# Fitting an antibody to a hydrophobic and acidic face of ScpB

The target is ScpB, a subunit of the SMC-Scp complex, from Desulfurobacteriaceae. The site poses a mixed chemical problem: aromatic and aliphatic side chains on its helices lie beside a loop carrying both acidic and nonpolar residues. A binder has to cover the greasy parts without stripping water from charges it cannot pair.

All structures here are computed, and every verdict on binding is a prediction from a modelled interface, not a measurement.

Target sequence: MSSVKRAVEAAVFLSQEPVSEKVLSERLGFDIEEVKKSLEELLKEYSGRGIVLKKVAGGYRFFTAPDLSDTLRSFVEDRPVKLSRHLLEVLAIIAYHQPITKKDIARIRGQNPDGAIKSLLEKGLIEVAGRANTPGRPKLYRTTDAFLYHFGLNSIKELPEISLEEDLNEQS

Starting antibody Fv: VH: QVQLQQSDAELVKPGASVKISCKASGYTFTKHHMHWAKQKPEQGLEWIGYIEPEDGSTKYNEKFKGKATLTADKSSSTAYMQLNSLTSEDSAVYFCKRGYSPHWGQGTTLTVSS VL: DIQMTQSPASLSVSVGETVTITCRASENNILRLAWYQQKQGKSPQLLVYAALIRLDGVPSRFSGSGSGTQYSLKINSLQSEDFGSYYCQHSNNFLLTFGGGTRLEIK

Here is the predicted structure of the unmutated complex.
């Protein structure tokens, strides 16, 4: 086992947030390709254990195995559900249709999203991604890296494709 | 419109192999996974696996490893599923579907009859 | 391996009644759960994605709900065209798992 792999493993374990290949290479002083190889090996070595390595939000972190969540629930009983249905609906619409305006969120949901947008911005789960090229220049919203971490996603591409407008932009 | 057109129904003998096709149109074939599912009349839907047409990589449900082989032809925008060593348990309707989206093929009925 | 438990397996109901179909997933991921309707002889059609969001063009009498490992599809004021089979689907890193299905018959 290389000293690079041992150091990478320890650094990921020590980190409280997902740590990228670049940060590991720069902070530990190792060649980036050796860091990448070490992470690939660690992903395989930890598969099927009670603790697994995952790539989330462009970085790496250890988690407890997902299939143990019910078993471990009484051990960490005080982890409540943080998002109401209202917030989850608006968040899901943004995640699937981003970049998206408040008007289009309201159209899809059928209700005013202002309170949910404010709360999701405060929680850091969404951000302003710019402004639309339409009259009034309304804000566009998108999900953040914190969203990816919260839902255990490596990238937004892991969500199903729903938009027919994106399909129509492809050649018919 | 996105369309997935599957090959016609097949009647085959036990022990044979069959290759079911799924021709895609209305989108860029290589940008989306193609999934396959099996449905027997008295049972629900079973996921077989997917192929990523860009590089030919596949993933399979463990139950179908060795039974199903997924391939794709980028030039014809067609995905294929080959089923080997057919038995009566393979009699079912088979669907292709694009990624996690709502787009499904019309289904191909396979009947394996001794 | 994700396990999906869908209930009931079948229902006989009258037009105008309210129906609830449930699905329990072994993992908690509200964003990755979908509901499909399948009419006899047809391919499945998507009704709800992200457990909560109705696809454009789906009647408002359909609604999804749930959190954690428990999810429901509710049909208010059932119409005659609503009979058929219903499936939940969970996806995890592109791997799909279907529920066992619910056959909805008009009494």
């Amino acid at each position: 086992m290389s000293s690079v792999k041992r150091a990478v493993e320890a650094a990921v374990f020590l980190s409280q947030e997902p740590v990228s290949e670049k940060v590991l290479s720069e902070r530990l002083g190792f060649d980036i390709e050796e860091v990448k190889k070490s992470l690939e090996e660690l992903l395989k070595e930890y598969s099927g254990r009670g603790i697994v390595l995952k790539k989330v939000a462009g970085g790496y972190r250890f988690f407890t195995a997902p299939d143990l969540s019910d078993t471990l629930r009484s051990f960490v009983e005080d982890r409540p559900v943080k998002l109401s249905r209202h917030l989850l609906e608006v968040l899901a619409i943004i995640a699937y249709h981003q970049p998206i305006t408040k008007k289009d969120i309201a159209r899809i949901r059928g209700q005013n999203p202002d309170g949910a947008i404010k709360s999701l911005l405060e929680k850091g789960l969404i951000e302003v991604a710019g402004r639309a090229n339409t009259p009034g220049r309304p804000k566009l919203y998108r999900t953040t890296d914190a969203f990816l971490y919260h839902f255990g996603l490596n990238s937004i591409k892991e969500l199903p494709e729903i938009s027919l407008e994106e399909d129509l932009n492809e050649q018919s | 419109q996105v369309q997935l057109q599957q090959s016609d129904a097949e009647l085959v003998k036990p022990g044979a192999s069959v290759k079911i096709s799924c021709k895609a149109s209305g989108y860029t074939f290589t940008k989306h996974h193609m999934h396959w599912a099996k449905q027997k009349p008295e049972q629900g839907l079973e996921w077989i696996g997917y192929i990523e047409p860009e590089d030919g990589s596949t993933k399979y449900n463990e139950k179908f490893k060795g039974k199903a082989t997924l391939t794709a032809d980028k030039s014809s925008s067609t995905a294929y599923m080959q089923l080997n060593s057919l038995t009566s348990e393979d009699s079912a309707v088979y669907f292709c579907k694009r990624g996690y989206s709502p787009h499904w093929g019309q289904g191909t009925t396979l009947t394996v009859s001794s | 391996d994700i396990q999906m438990t869908q209930s009931p397996a079948s229902l006989s109901v009258s037009v105008g009644e309210t129906v609830t179909i449930t699905c329990r997933a072994s993992e908690n991921n509200i964003l990755r759960l979908a509901w499909y309707q399948q009419k006899q002889g047809k391919s499945p059609q998507l009704l709800v994605y992200a457990a909560l969001i109705r696809l454009d063009g789906v009647p408002s009498r359909f609604s999804g709900s749930g959190s954690g490992t428990q999810y429901s599809l509710k049909i208010n004021s059932l119409q005659s065209e609503d009979f058929g089979s219903y499936y939940c689907q969970h996806s995890n890193n592109f791997l799909l798992t279907f529920g066992g299905g619910t056959r909805l018959e008009i009494k």

Binder residues are marked VH or VL, and numbering is sequential along each chain. Each mutant is built on the running best, initially the starting design, and compared with it.

## 1. VL L31V

VL L31, in CDR-L1, nestles among target A92, F147, F151 and L159, and its backbone hydrogen-bonds to target Y96. Does L31V improve predicted binding?

Result: No, predicted binding is far worse, and the mutation is dropped. The model finds no reliable placement for the antibody. Valine is shorter and branches nearer the backbone, so it probably cannot fill this hydrophobic patch as leucine does.

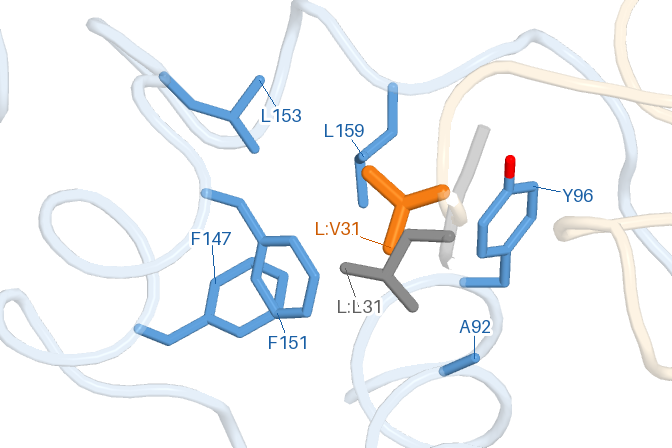
VL L31V by target A92, Y96, F147 and F151, with the old side chain gray, the new one orange and target residues blue. Each close-up shows one of several predicted models, with close polar atoms joined by dashes; a bond that most other predictions lack is treated as absent in the text.

## 2. VH Y27F/VL Y49D

VH Y27 only grazes target E170, while the framework residue VL Y49 lies against target Y96 and I162 and hydrogen-bonds to H97. True or false: Y27F/Y49D would cost the binder some predicted binding.

Result: True, the predicted loss is large, and the pair is discarded. No trustworthy complex emerges. Replacing a well-seated ring with a short carboxylate is the likelier cause, though the two mutations are not tested apart.

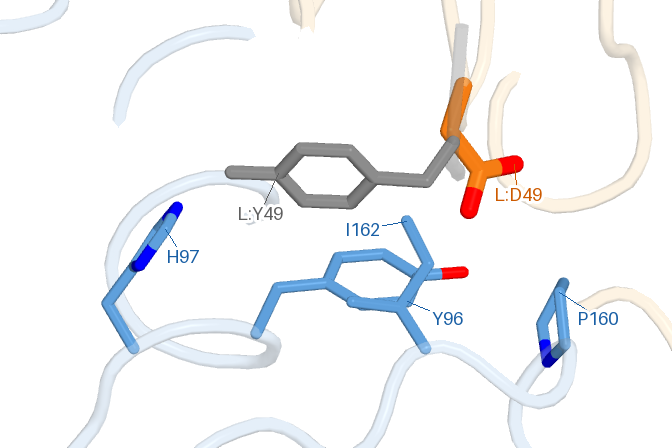
VL Y49D near target Y96, H97, P160 and I162.

## 3. VL F94L

VL F94, in CDR-L3, rests against target E158. Is F94L expected to help or harm binding?

Result: It helps in the prediction, and this mutant becomes the running best. VL L94 just brushes target E158 and P160, while neighbouring VL N93 now meets E158. A smaller side chain may let the loop settle, but the contacts alone do not explain the gain.

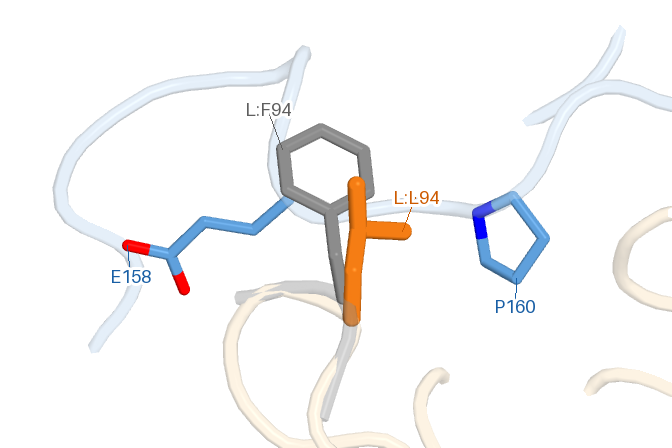
VL F94L beside target E158 and P160, with the old binder laid onto the new pose.

## 4. VL N29T/I30V

VL N29 touches target F151 and hydrogen-bonds to its backbone, and VL I30 contacts target L88. True or false: relative to the running best, N29T/I30V would favor predicted binding.

Result: False, it is predicted to disfavor binding and is not kept. VL T29 has no lasting partner, and VL V30 meets target F151 instead of L88. The antibody moves, and VH Y100 loses its contact with target Y96 and I162. Shortening both side chains may loosen an anchor that positions the whole Fv.

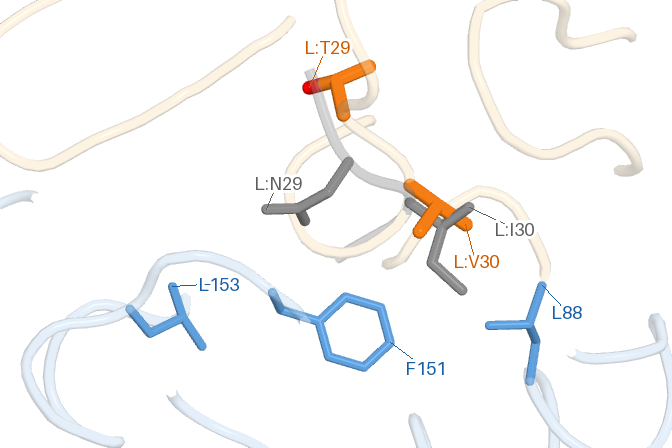
VL N29T/I30V with target L88, F151 and L153.

## 5. VL R32W/D56Y

VL R32 forms a salt bridge with target E158 and a hydrogen bond to the backbone of G152, whereas VL D56 has no consistent partner. For predicted binding, is R32W/D56Y an upgrade or a downgrade?

Result: A large predicted downgrade, so the running best stands. VL W32 meets target L153, and VL Y56 lies along target D167, L168 and N169. The Fv repositions, bringing VL Y49 to target D167 and taking VH Y100 off target I162. The bulky rings may win their contacts at the expense of the overall fit.

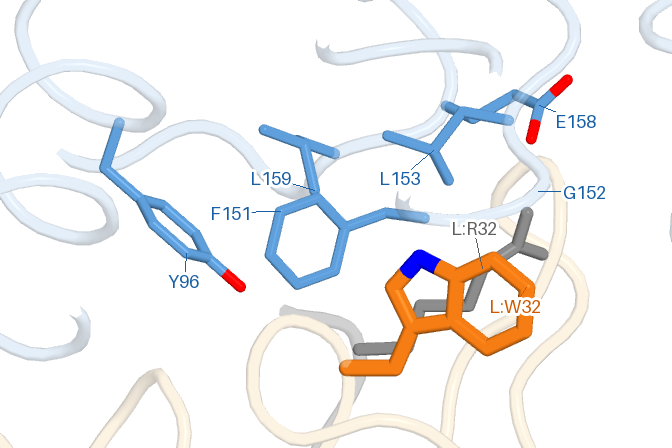
VL R32W among target F151, G152, L153, E158 and L159.

## 6. VH P102R/VL N93R

VH P102 makes no regular contact with the target, and VL N93 leans on target E158. Would P102R/N93R be a gain or a loss for predicted binding?

Result: Neither, as predicted binding is about the same, and the pair is not adopted. VH R102 finds no partner. VL R93 forms salt bridges with target D70 and E158 but also sits near the positive target R73. In an altered pose, VL E27 pairs with that R73, and VH Y100 makes a backbone hydrogen bond with target S163. Repulsion and the cost of shedding water may cancel the new attractions.

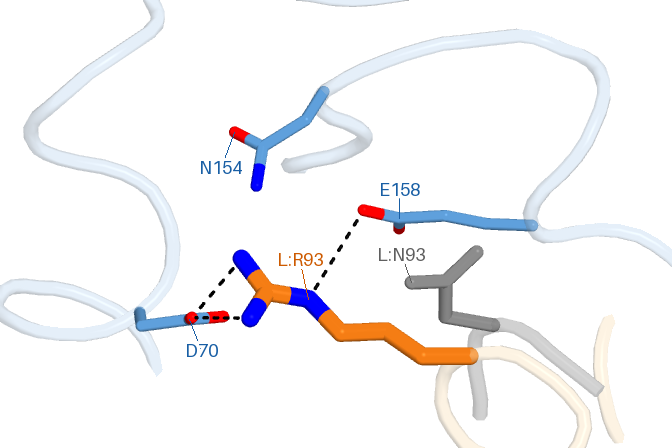
VL N93R near target D70, N154 and E158, with the old binder laid onto the new pose.

## 7. VL Y49S/L94Y

VL Y49 engages target Y96, H97 and I162, while VL L94 skims target E158 and P160. Does Y49S/L94Y make the modelled binding better?

Result: No, modelled binding is far worse, and both mutations are dropped. The model cannot place the binder with confidence. As in mutant 2, the VL Y49 ring is gone, which suggests that it matters, although the return of a ring at VL 94 may also hurt.

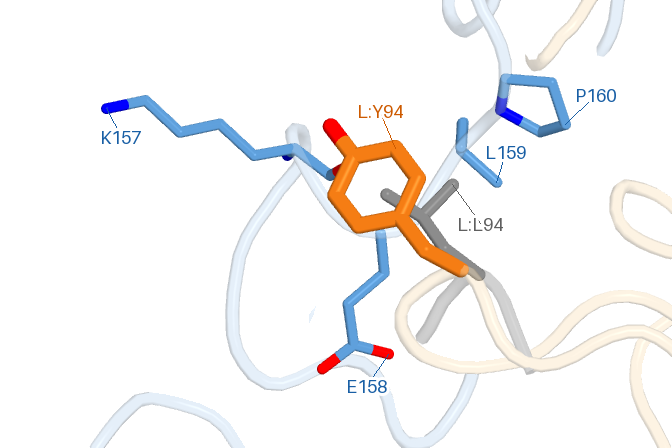
VL L94Y by target K157, E158, L159 and P160, with the mutant laid onto the earlier design's pose.

## 8. VL E27F/R32L

VL E27 makes glancing contact with target P66, and VL R32 bonds to target E158 and the G152 backbone. True or false: E27F/R32L would cost the binder some predicted binding.

Result: False, it gains predicted binding and becomes the running best. VL F27 sits against target P66 and VL L32 against target L159, while VL N93 lets go of target E158. Nonpolar contact seems to outweigh the lost salt bridge, and leucine may fit where tryptophan was too large. Neither mutation can be credited alone.

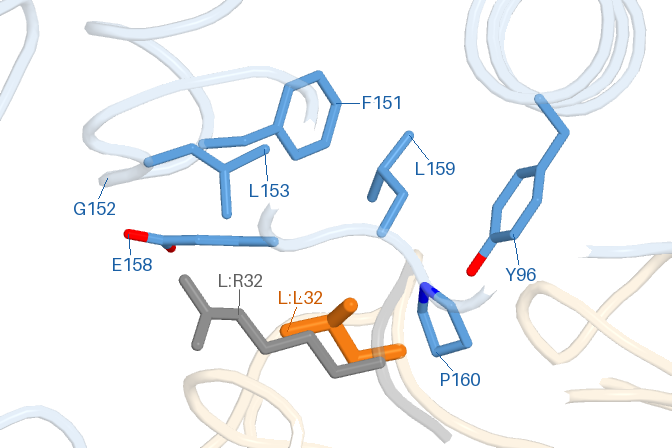
VL R32L among target L153, E158, L159 and P160.

## 9. VH E54G/VL D56Q

Neither VH E54 nor VL D56 keeps up any contact with the target. Does E54G/D56Q help or harm predicted binding?

Result: It helps, by the prediction, and this mutant takes over as the running best. VL Q56 reaches target L168, VH G54 stays out of contact, and VH H33 gains a backbone hydrogen bond to target E161. Removing negative charge may also ease the approach to an acidic surface, but each mutation's share is unknown.

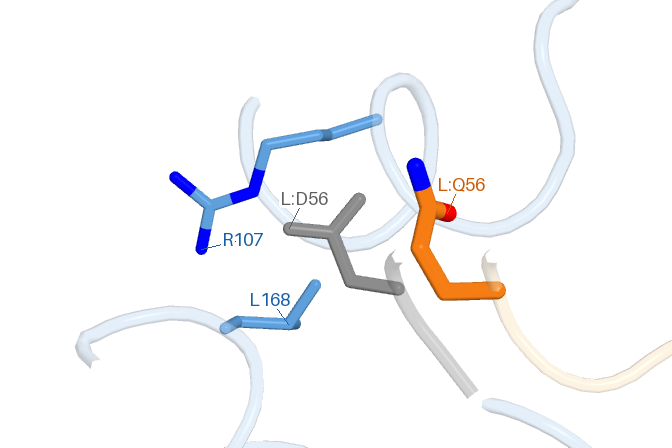
VL D56Q with target R107 and L168.

## 10. VH H33L/VL L52W

VH H33 holds target E161 through side-chain and backbone hydrogen bonds, and VL L52 lies against target R85, L88 and E89. True or false: H33L/L52W would favor predicted binding over the running best.

Result: False, it is predicted to disfavor binding heavily and is set aside. VH L33 disengages, while VL W52 keeps the same neighbours. VL L31 picks up target L159, but VL I53 loses target E89 and VL S91 loses target P160. Leucine's side chain cannot hydrogen-bond to glutamate, a plausible cause, and the tryptophan may add crowding.

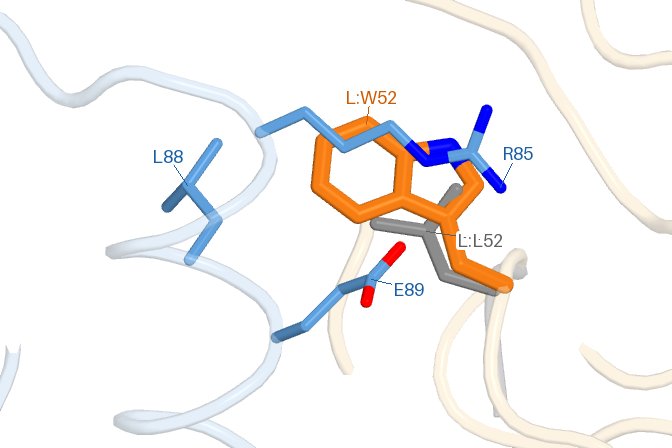
VL L52W against target R85, L88 and E89, with the old binder laid onto the new pose.

## 11. VH G99R

VH G99, in CDR-H3, is only in faint contact with target E161. Is G99R a predicted upgrade or downgrade for binding?

Result: A predicted downgrade, and the glycine stays. VH R99 hydrogen-bonds to the backbone of target K157 and L159 and touches P160. Yet the VH H33 backbone bond to target E161, the VH R98 salt bridge with target E166 and the VL S91 contact with target P160 all vanish. The long side chain probably displaces its neighbours.

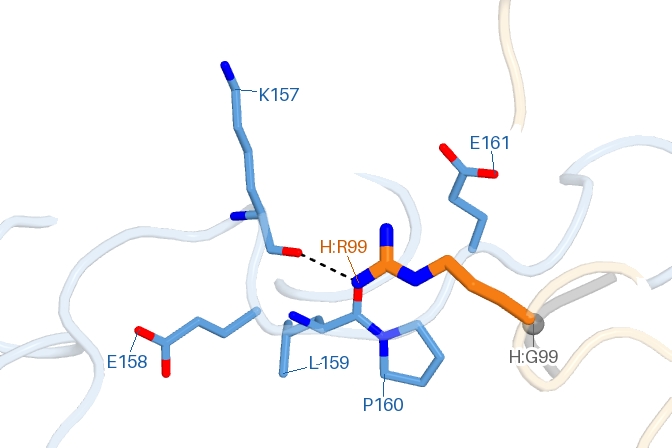
VH G99R along the target loop from K157 to E161, with the old binder laid onto the new pose.

## 12. VH Y100G

VH Y100 fits against target Y96, P160 and I162 and shares a backbone hydrogen bond with E161. Would Y100G be a gain or a loss for modelled binding?

Result: A modelled loss, so the tyrosine is retained. VH G100 keeps the backbone bond, but the ring's contacts disappear, as does the VH H33 backbone bond to target E161. The ring likely both covers nonpolar surface and steadies the loop.

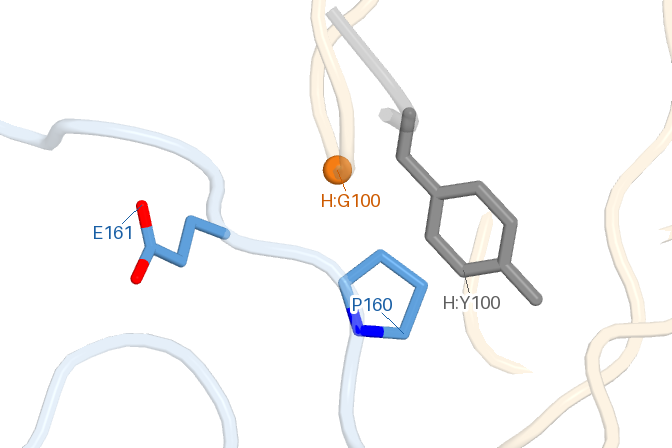
VH Y100G beside target P160 and E161, with the old binder laid onto the new pose.

## 13. VL L32F/S91G

VL L32 touches target L159, and VL S91 touches target P160. Does L32F/S91G raise predicted binding?

Result: No, the mutant is predicted to bind worse and is not kept. VL F32 spreads over target L153, E158, L159 and P160, while VL G91 scarcely reaches P160. VH H103 gains a hydrogen bond to target E166 and VL L31 meets target L159, but VH Y100 loses its backbone bond with target E161. A ring at VL 32 may again be too bulky, though the glycine could equally be responsible.

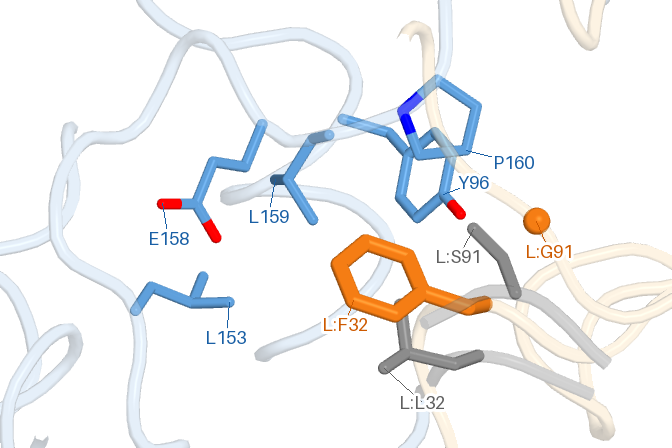
VL L32F/S91G with target L153, E158, L159 and P160.

## 14. VL S91L

VL S91, in CDR-L3, sits against target P160. True or false: S91L would cost the binder some predicted binding.

Result: True, predicted binding falls, and the serine stays. VL L91 still meets target P160, but VH Y100 comes away from target Y96 and I162, and VH H33 loses its backbone bond to target E161. Leucine probably crowds the space where both chains meet the target loop.

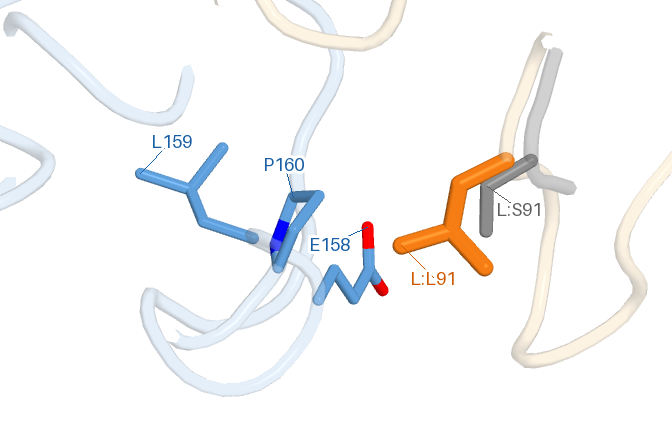
VL S91L near target E158, L159 and P160, with the old binder laid onto the new pose.

## What does this target want from a binder?

The overall best is mutant 9, which carries VH E54G and VL E27F/R32L/D56Q/F94L. It is predicted to bind far better than the start, with a confidently modelled interface in which VL F27 lies against target R73.

Final design: VH: QVQLQQSDAELVKPGASVKISCKASGYTFTKHHMHWAKQKPEQGLEWIGYIEPGDGSTKYNEKFKGKATLTADKSSSTAYMQLNSLTSEDSAVYFCKRGYSPHWGQGTTLTVSS VL: DIQMTQSPASLSVSVGETVTITCRASFNNILLLAWYQQKQGKSPQLLVYAALIRLQGVPSRFSGSGSGTQYSLKINSLQSEDFGSYYCQHSNNLLLTFGGGTRLEIK

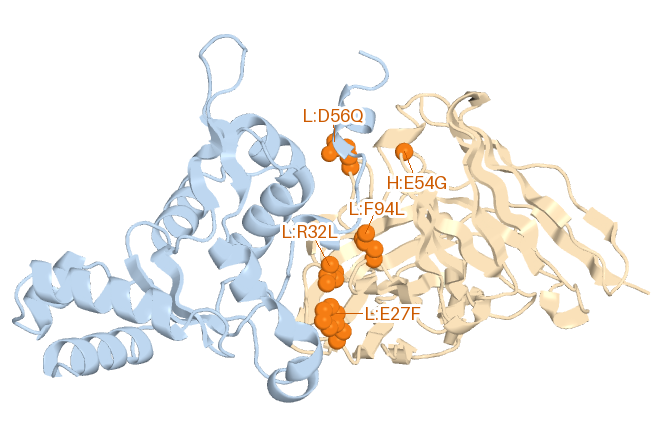
The final complex, with the target pale blue, the binder pale orange and the side chains that differ from the start as orange spheres.

The predictions favor a closely fitted nonpolar core: leucine at VL 31 against target A92, F147 and F151, and tyrosine at VH 100 against target Y96, P160 and I162. Paired mutations also support tyrosine at VL 49, asparagine at VL 29, isoleucine at VL 30 and histidine at VH 33, which hydrogen-bonds to target E161.

Along the target loop from E158 to E161, they favor modest size: glycine at VH 99, serine at VL 91, leucine at VL 94 and, less certainly, leucine at VL 32. At the rim, they lean toward neutral residues in place of the acids at VH 54, VL 27 and VL 56, though each was changed only as part of a pair.

The models argue against shrinking the core side chains or forcing bulk against the loop. Added arginines bring no predicted gain here, and a new contact appears worthwhile only if the existing anchors stay seated.